Recognition of MAGI-2 by an antibody Fv

An arginine projecting from a helix marks this site on Membrane Associated Guanylate Kinase Inverted-2 (MAGI-2). Both chains of the starting antibody Fv gather around it, while CDR-H3 also reaches a neighboring loop and strand. All structures here are computed rather than measured, so every effect on binding should be read as a prediction.

Target: GSSGSSGYKELDVHLRRMESGFGFRILGGDEPGQPILIGAVIAMGSADRDGRLHPGDELVYVDGIPVAGKTHRYVIDLMHHAARNGQVNLTVRRKVLSGPSSG

Starting design: VH: QVQLVQSGPEVKKPGASVKVSCKASGYTFTHSWISWVRQAPGQGLEWLGWISPNIGLTNYAQKFQGRVTMTTDTSTSTASMELRSLRSDDTAVYYCAREEPIDSPEHVFGNIRTLDPWGQGTLVTVSS VL: DIQMTQSPVSLSASVGDRVTITCRASQSVGKSLNWYQQKPGRAPKLLIYYASNLQTGGPSRFSGRGSETEFSLTISSLQPEDFATYYCQQGYSLPLTFGQGTKLEIK

Binder residues carry the prefix H: (heavy) or L: (light), target residues have none, and numbering runs sequentially along each chain. Each variant is built on and compared with the reference, the best design so far.

Variant 1. H:H107T replaces a CDR-H3 histidine resting against S20 in the target loop. Predicted affinity is essentially unchanged, and the starting design remains the reference. Threonine still meets S20, suggesting that the ring is dispensable. Elsewhere, H:N111 gains a hydrogen bond to R84 while L:Y50 loses one to E19.

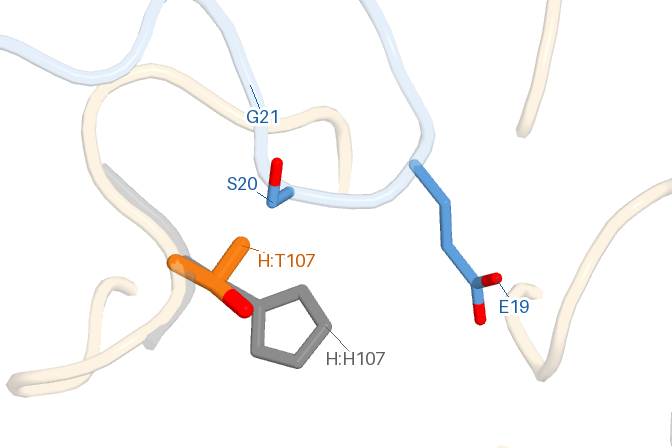
H:H107T, with the old side chain in gray, the new one in orange, and target residues E19, S20 and G21 in blue. Here and below, any dashes link polar atoms that lie close in one sampled model; the discussion ignores those that don't recur across predictions.

Variant 2. H:L57T alters a CDR-H2 leucine lying against H81 on the helix. Predicted affinity decreases sharply, so leucine stays. The complex cannot be modeled reliably, leaving the new contacts unknown. A shorter, more polar side chain may cover the histidine ring poorly.

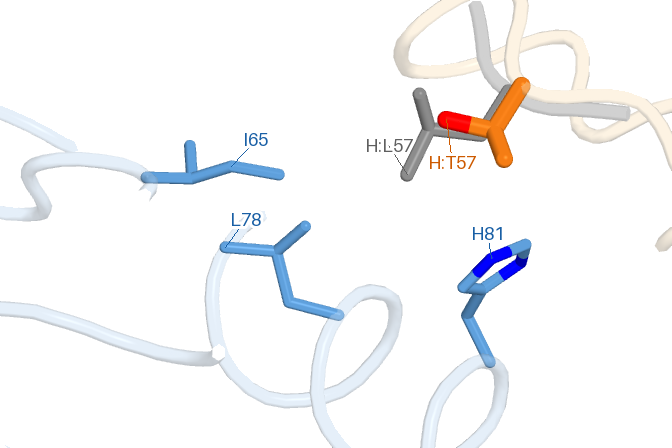
H:L57T laid onto the earlier design's pose, with target residues I65, L78 and H81.

Variant 3. H:F109L changes the CDR-H3 phenylalanine nestled among F22, F24, I76, M79 and H80. A large decrease in predicted affinity rules it out. No dependable binding geometry emerges, but leucine probably lacks the bulk and flat face that suit this largely hydrophobic pocket.

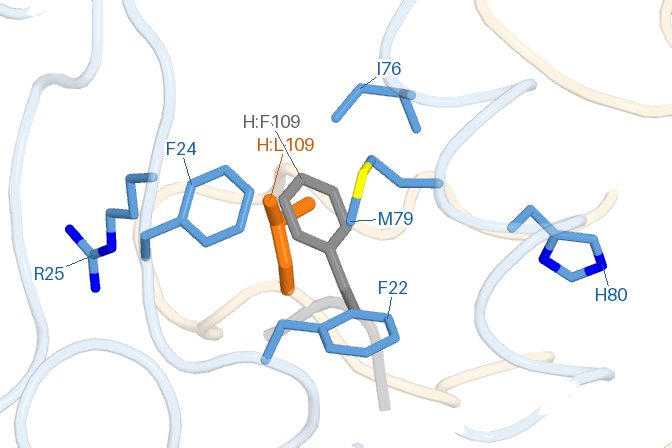
H:F109L among target residues F22, F24, R25, I76, M79 and H80.

Variant 4. H:R113F replaces a CDR-H3 arginine that hydrogen-bonds to the side chain and backbone of H80 and lies against the like-charged R84. Predicted affinity increases, and this variant becomes the reference. Phenylalanine gives up the hydrogen bonds but keeps contact with R84, while H:D103 settles against H80. Relief of charge repulsion is a likely reason, and an aromatic face is also a suitable neighbor for a cation.

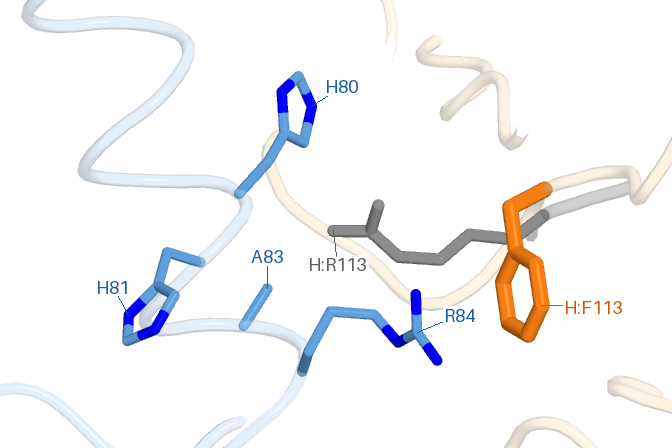
H:R113F with target residues H80, H81, A83 and R84.

Variant 5. H:L57N puts an amide in place of the leucine, which now touches both I65 and H81. Predicted affinity decreases greatly, and the reference stands. Asparagine reaches only H81, and the hydrogen bond from H:N59 to H81 disappears. Together with the threonine result, this suggests that the position needs a sizable nonpolar surface.

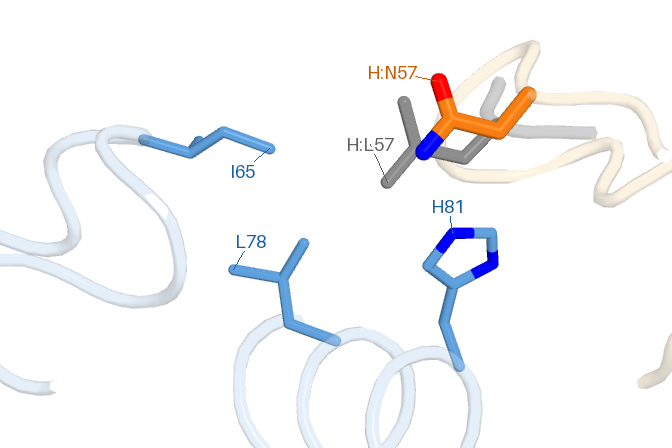
H:L57N with target residues I65, L78 and H81.

Variant 6. L:L94A trims a CDR-L3 leucine flanking R84. With predicted affinity about level, the substitution is not kept. Alanine only grazes R84, but H:W33 gains contact with that arginine, which may compensate.

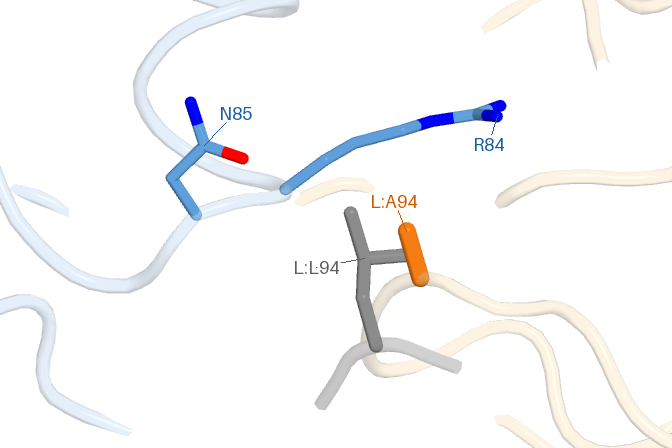
L:L94A beside target residues R84 and N85.

Variant 7. L:Y92H exchanges a CDR-L3 tyrosine whose backbone hydrogen-bonds to R17. Predicted affinity holds steady, and the reference is retained. Histidine makes the same bond, probably because a main-chain contact depends little on which ring is attached.

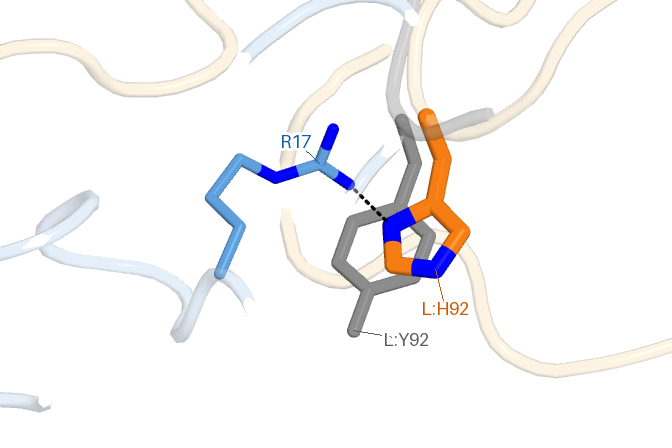
L:Y92H beside target residue R17.

Variant 8. H:W33I removes a CDR-H1 tryptophan lying across D77 and H80. Predicted affinity decreases, so tryptophan stays. Isoleucine makes only a glancing contact with R84, and H:N59 loses its bond to H81. The broad indole seems to cover a stretch of helix that a compact side chain cannot span.

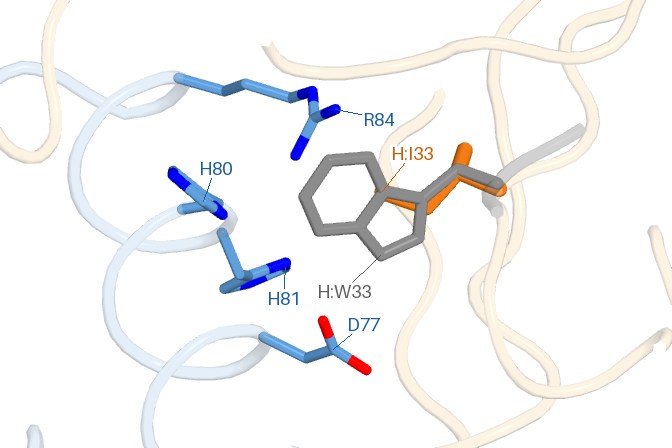
H:W33I with target residues D77, H80, H81 and R84.

Variant 9. H:E99D shortens the CDR-H3 acid that forms a salt bridge with R84. The result is an increase in predicted affinity and a new reference. Aspartate keeps the bridge, while L:L96 loses contact with R84. The contacts do not explain the gain, though a shorter side chain may give up less freedom on pairing.

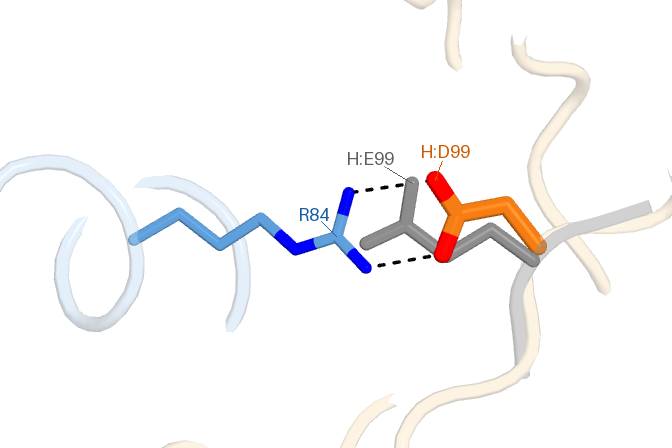
H:E99D beside target residue R84.

Variant 10. H:I55R + H:N59Q changes two CDR-H2 residues: an isoleucine set against Y74, D77 and L78, and an asparagine hydrogen-bonded to H81 and N85. Predicted affinity decreases steeply, and neither is kept. The binder's placement becomes uncertain. A charge on a largely nonpolar patch or an overlong amide could be responsible, but the two effects cannot be separated.

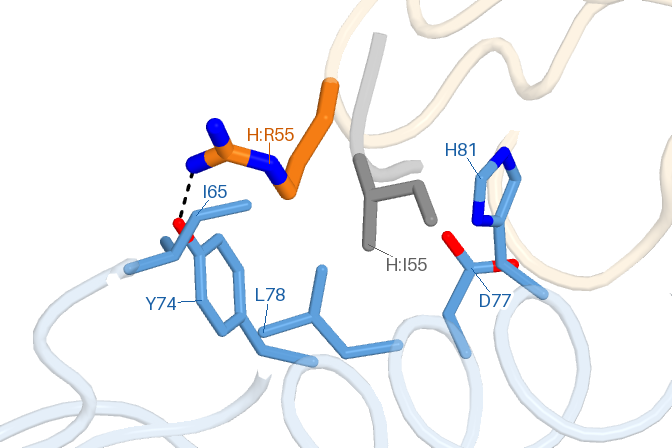
H:I55R with target residues I65, Y74, D77, L78 and H81.

Variant 11. H:H107T + L:S93G replaces the histidine resting on S20 and a CDR-L3 serine that just brushes R84. Predicted affinity increases, and both substitutions enter the reference. Threonine keeps the S20 contact and hydrogen-bonds to the E19 backbone, while glycine has no persistent target contact. H:F109 gains a main-chain bond with F22, H:V108 reaches I42, and the H:T58 backbone bonds to H81, although H:W33 leaves D77 and L:L94 leaves R84. The loops may seat better overall. Neither substitution can take sole credit, since H:H107T was neutral in an earlier background and L:S93G is untested alone.

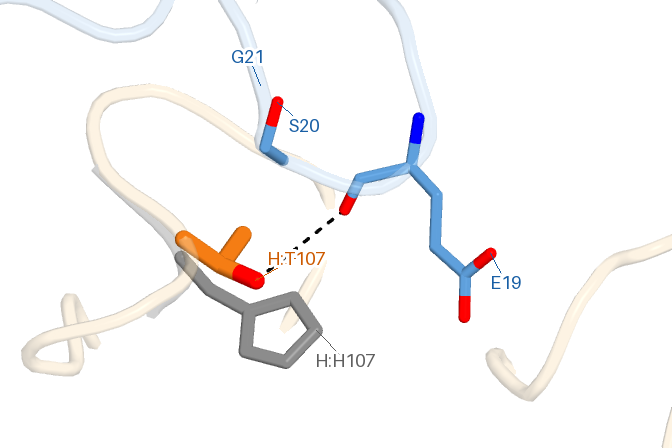
H:H107T with target residues E19, S20 and G21.

Variant 12. H:G110S adds a side chain to a CDR-H3 glycine that lightly skirts R17, G21 and A83. Predicted affinity decreases, and glycine is retained. Serine makes only faint contacts, while H:T107 loses its bond to E19, H:V108 leaves I42 and H:F109 leaves H80. Glycine's small size or backbone freedom probably lets these neighbors sit properly.

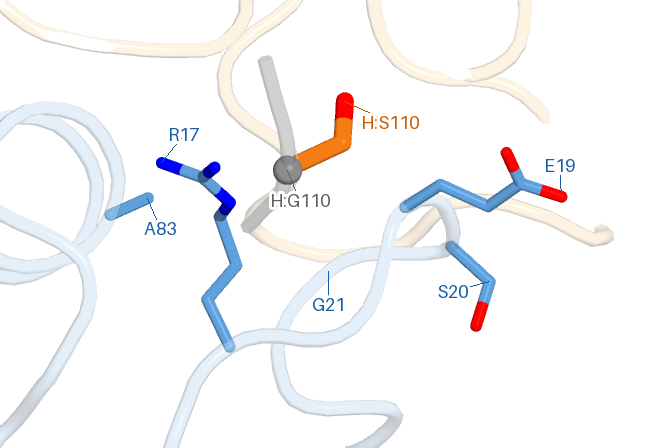
H:G110S with target residues R17, E19, S20, G21 and A83.

Variant 13. H:D99Y + H:D103T removes two CDR-H3 acids, the first paired with R84 and the second hydrogen-bonded to H80. The pair brings a large decrease in predicted affinity and is dropped. Tyrosine lies against R84 without balancing its charge, and threonine finds no lasting partner. Either lost polar interaction, or both, could account for the result.

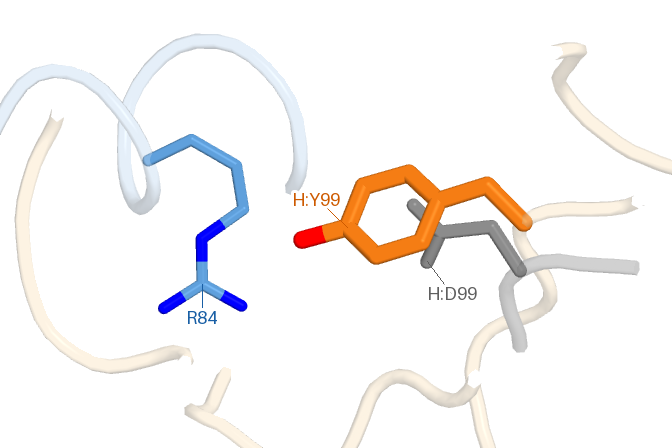
H:D99Y beside target residue R84.

Variant 14. H:H31N replaces a CDR-H1 histidine that touches and hydrogen-bonds to R73. There is no appreciable change in predicted affinity, so histidine remains. Asparagine reproduces both contacts, suggesting that either polar group serves here.

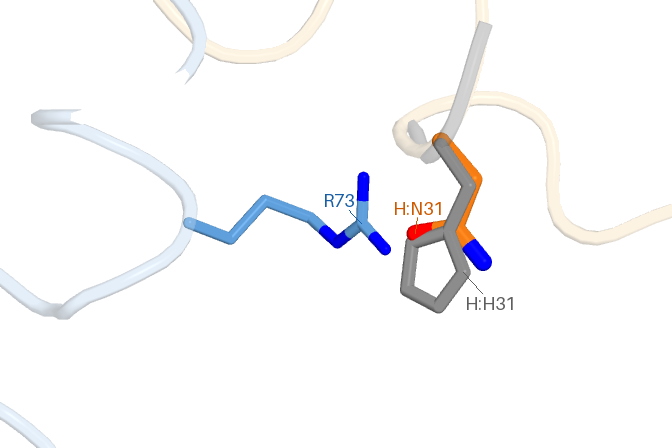
H:H31N beside target residue R73.

Variant 15. H:D103F puts an aromatic ring in place of the aspartate bonded to H80. Predicted affinity decreases markedly, and aspartate stays. Phenylalanine makes no stable target contact, and the bonds from H:T107 to E19 and H:F109 to F22 also vanish. The small acid may both engage H80 and help organize CDR-H3.

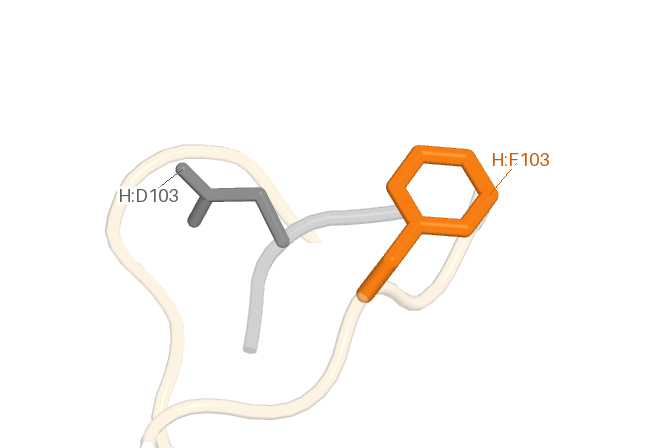
H:D103F, with the old binder laid onto the new pose and no target residue close enough to draw.

Variant 16. H:T107P replaces the threonine that touches S20 and bonds to the E19 backbone. A steep decrease in predicted affinity leaves the reference in place. Proline holds neither contact. Since histidine and threonine are both tolerated, the likely difficulty is proline's constrained backbone or missing amide hydrogen, immediately beside the main-chain bonds of H:V108.

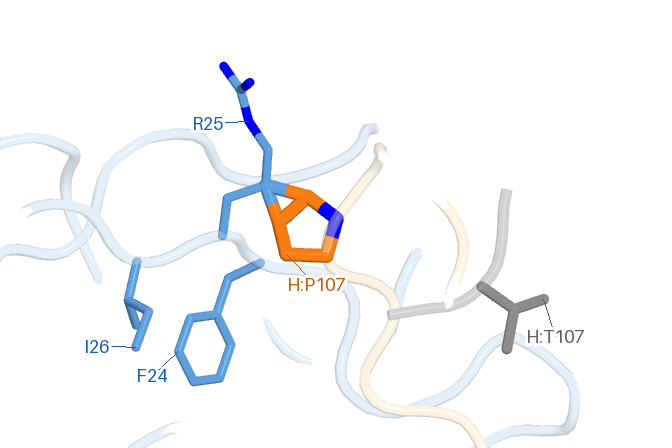
H:T107P, with the old binder laid onto the new pose and target residues F24, R25 and I26.

The best design overall is variant 11, carrying H:E99D + H:H107T + H:R113F + L:S93G. Its predicted affinity is greatly increased over the start, and its interface is modeled with confidence.

Final design: VH: QVQLVQSGPEVKKPGASVKVSCKASGYTFTHSWISWVRQAPGQGLEWLGWISPNIGLTNYAQKFQGRVTMTTDTSTSTASMELRSLRSDDTAVYYCARDEPIDSPETVFGNIFTLDPWGQGTLVTVSS VL: DIQMTQSPVSLSASVGDRVTITCRASQSVGKSLNWYQQKPGRAPKLLIYYASNLQTGGPSRFSGRGSETEFSLTISSLQPEDFATYYCQQGYGLPLTFGQGTKLEIK

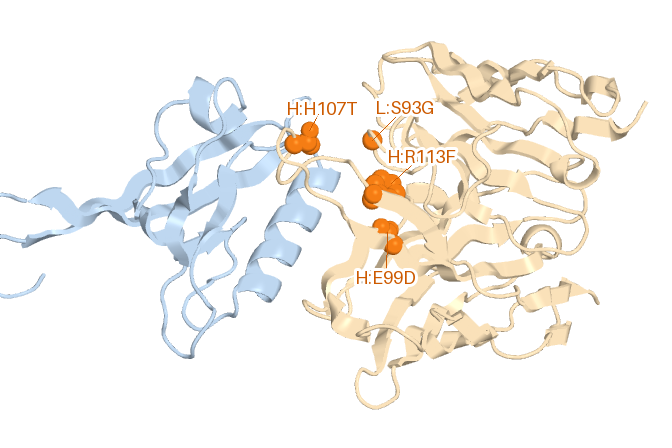
The final complex, with the target in pale blue, the binder in pale orange and side chains that differ from the start as orange spheres.

Around R84, the predictions favor an acid at H:99, preferably aspartate, and phenylalanine over a second positive charge at H:113. Along the rest of the helix they favor the broad ring of H:W33, the nonpolar side chain of H:L57, and H:D103 as a small hydrogen-bonding partner for H80. H:I55 and H:N59 also appear worth keeping, though they are tested only together.

Between helix and strand, the models favor a full aromatic ring at H:109, with H:V108 making main-chain bonds to the target loop and glycine at H:110. Threonine at H:107 is favored in combination with glycine at L:93, while H:31, L:92 and L:94 tolerate the substitutions tried. The predictions argue against shrinking the aromatic anchors, making H:57 polar, stripping the acids from CDR-H3, or stiffening or crowding that loop where it meets the target backbone.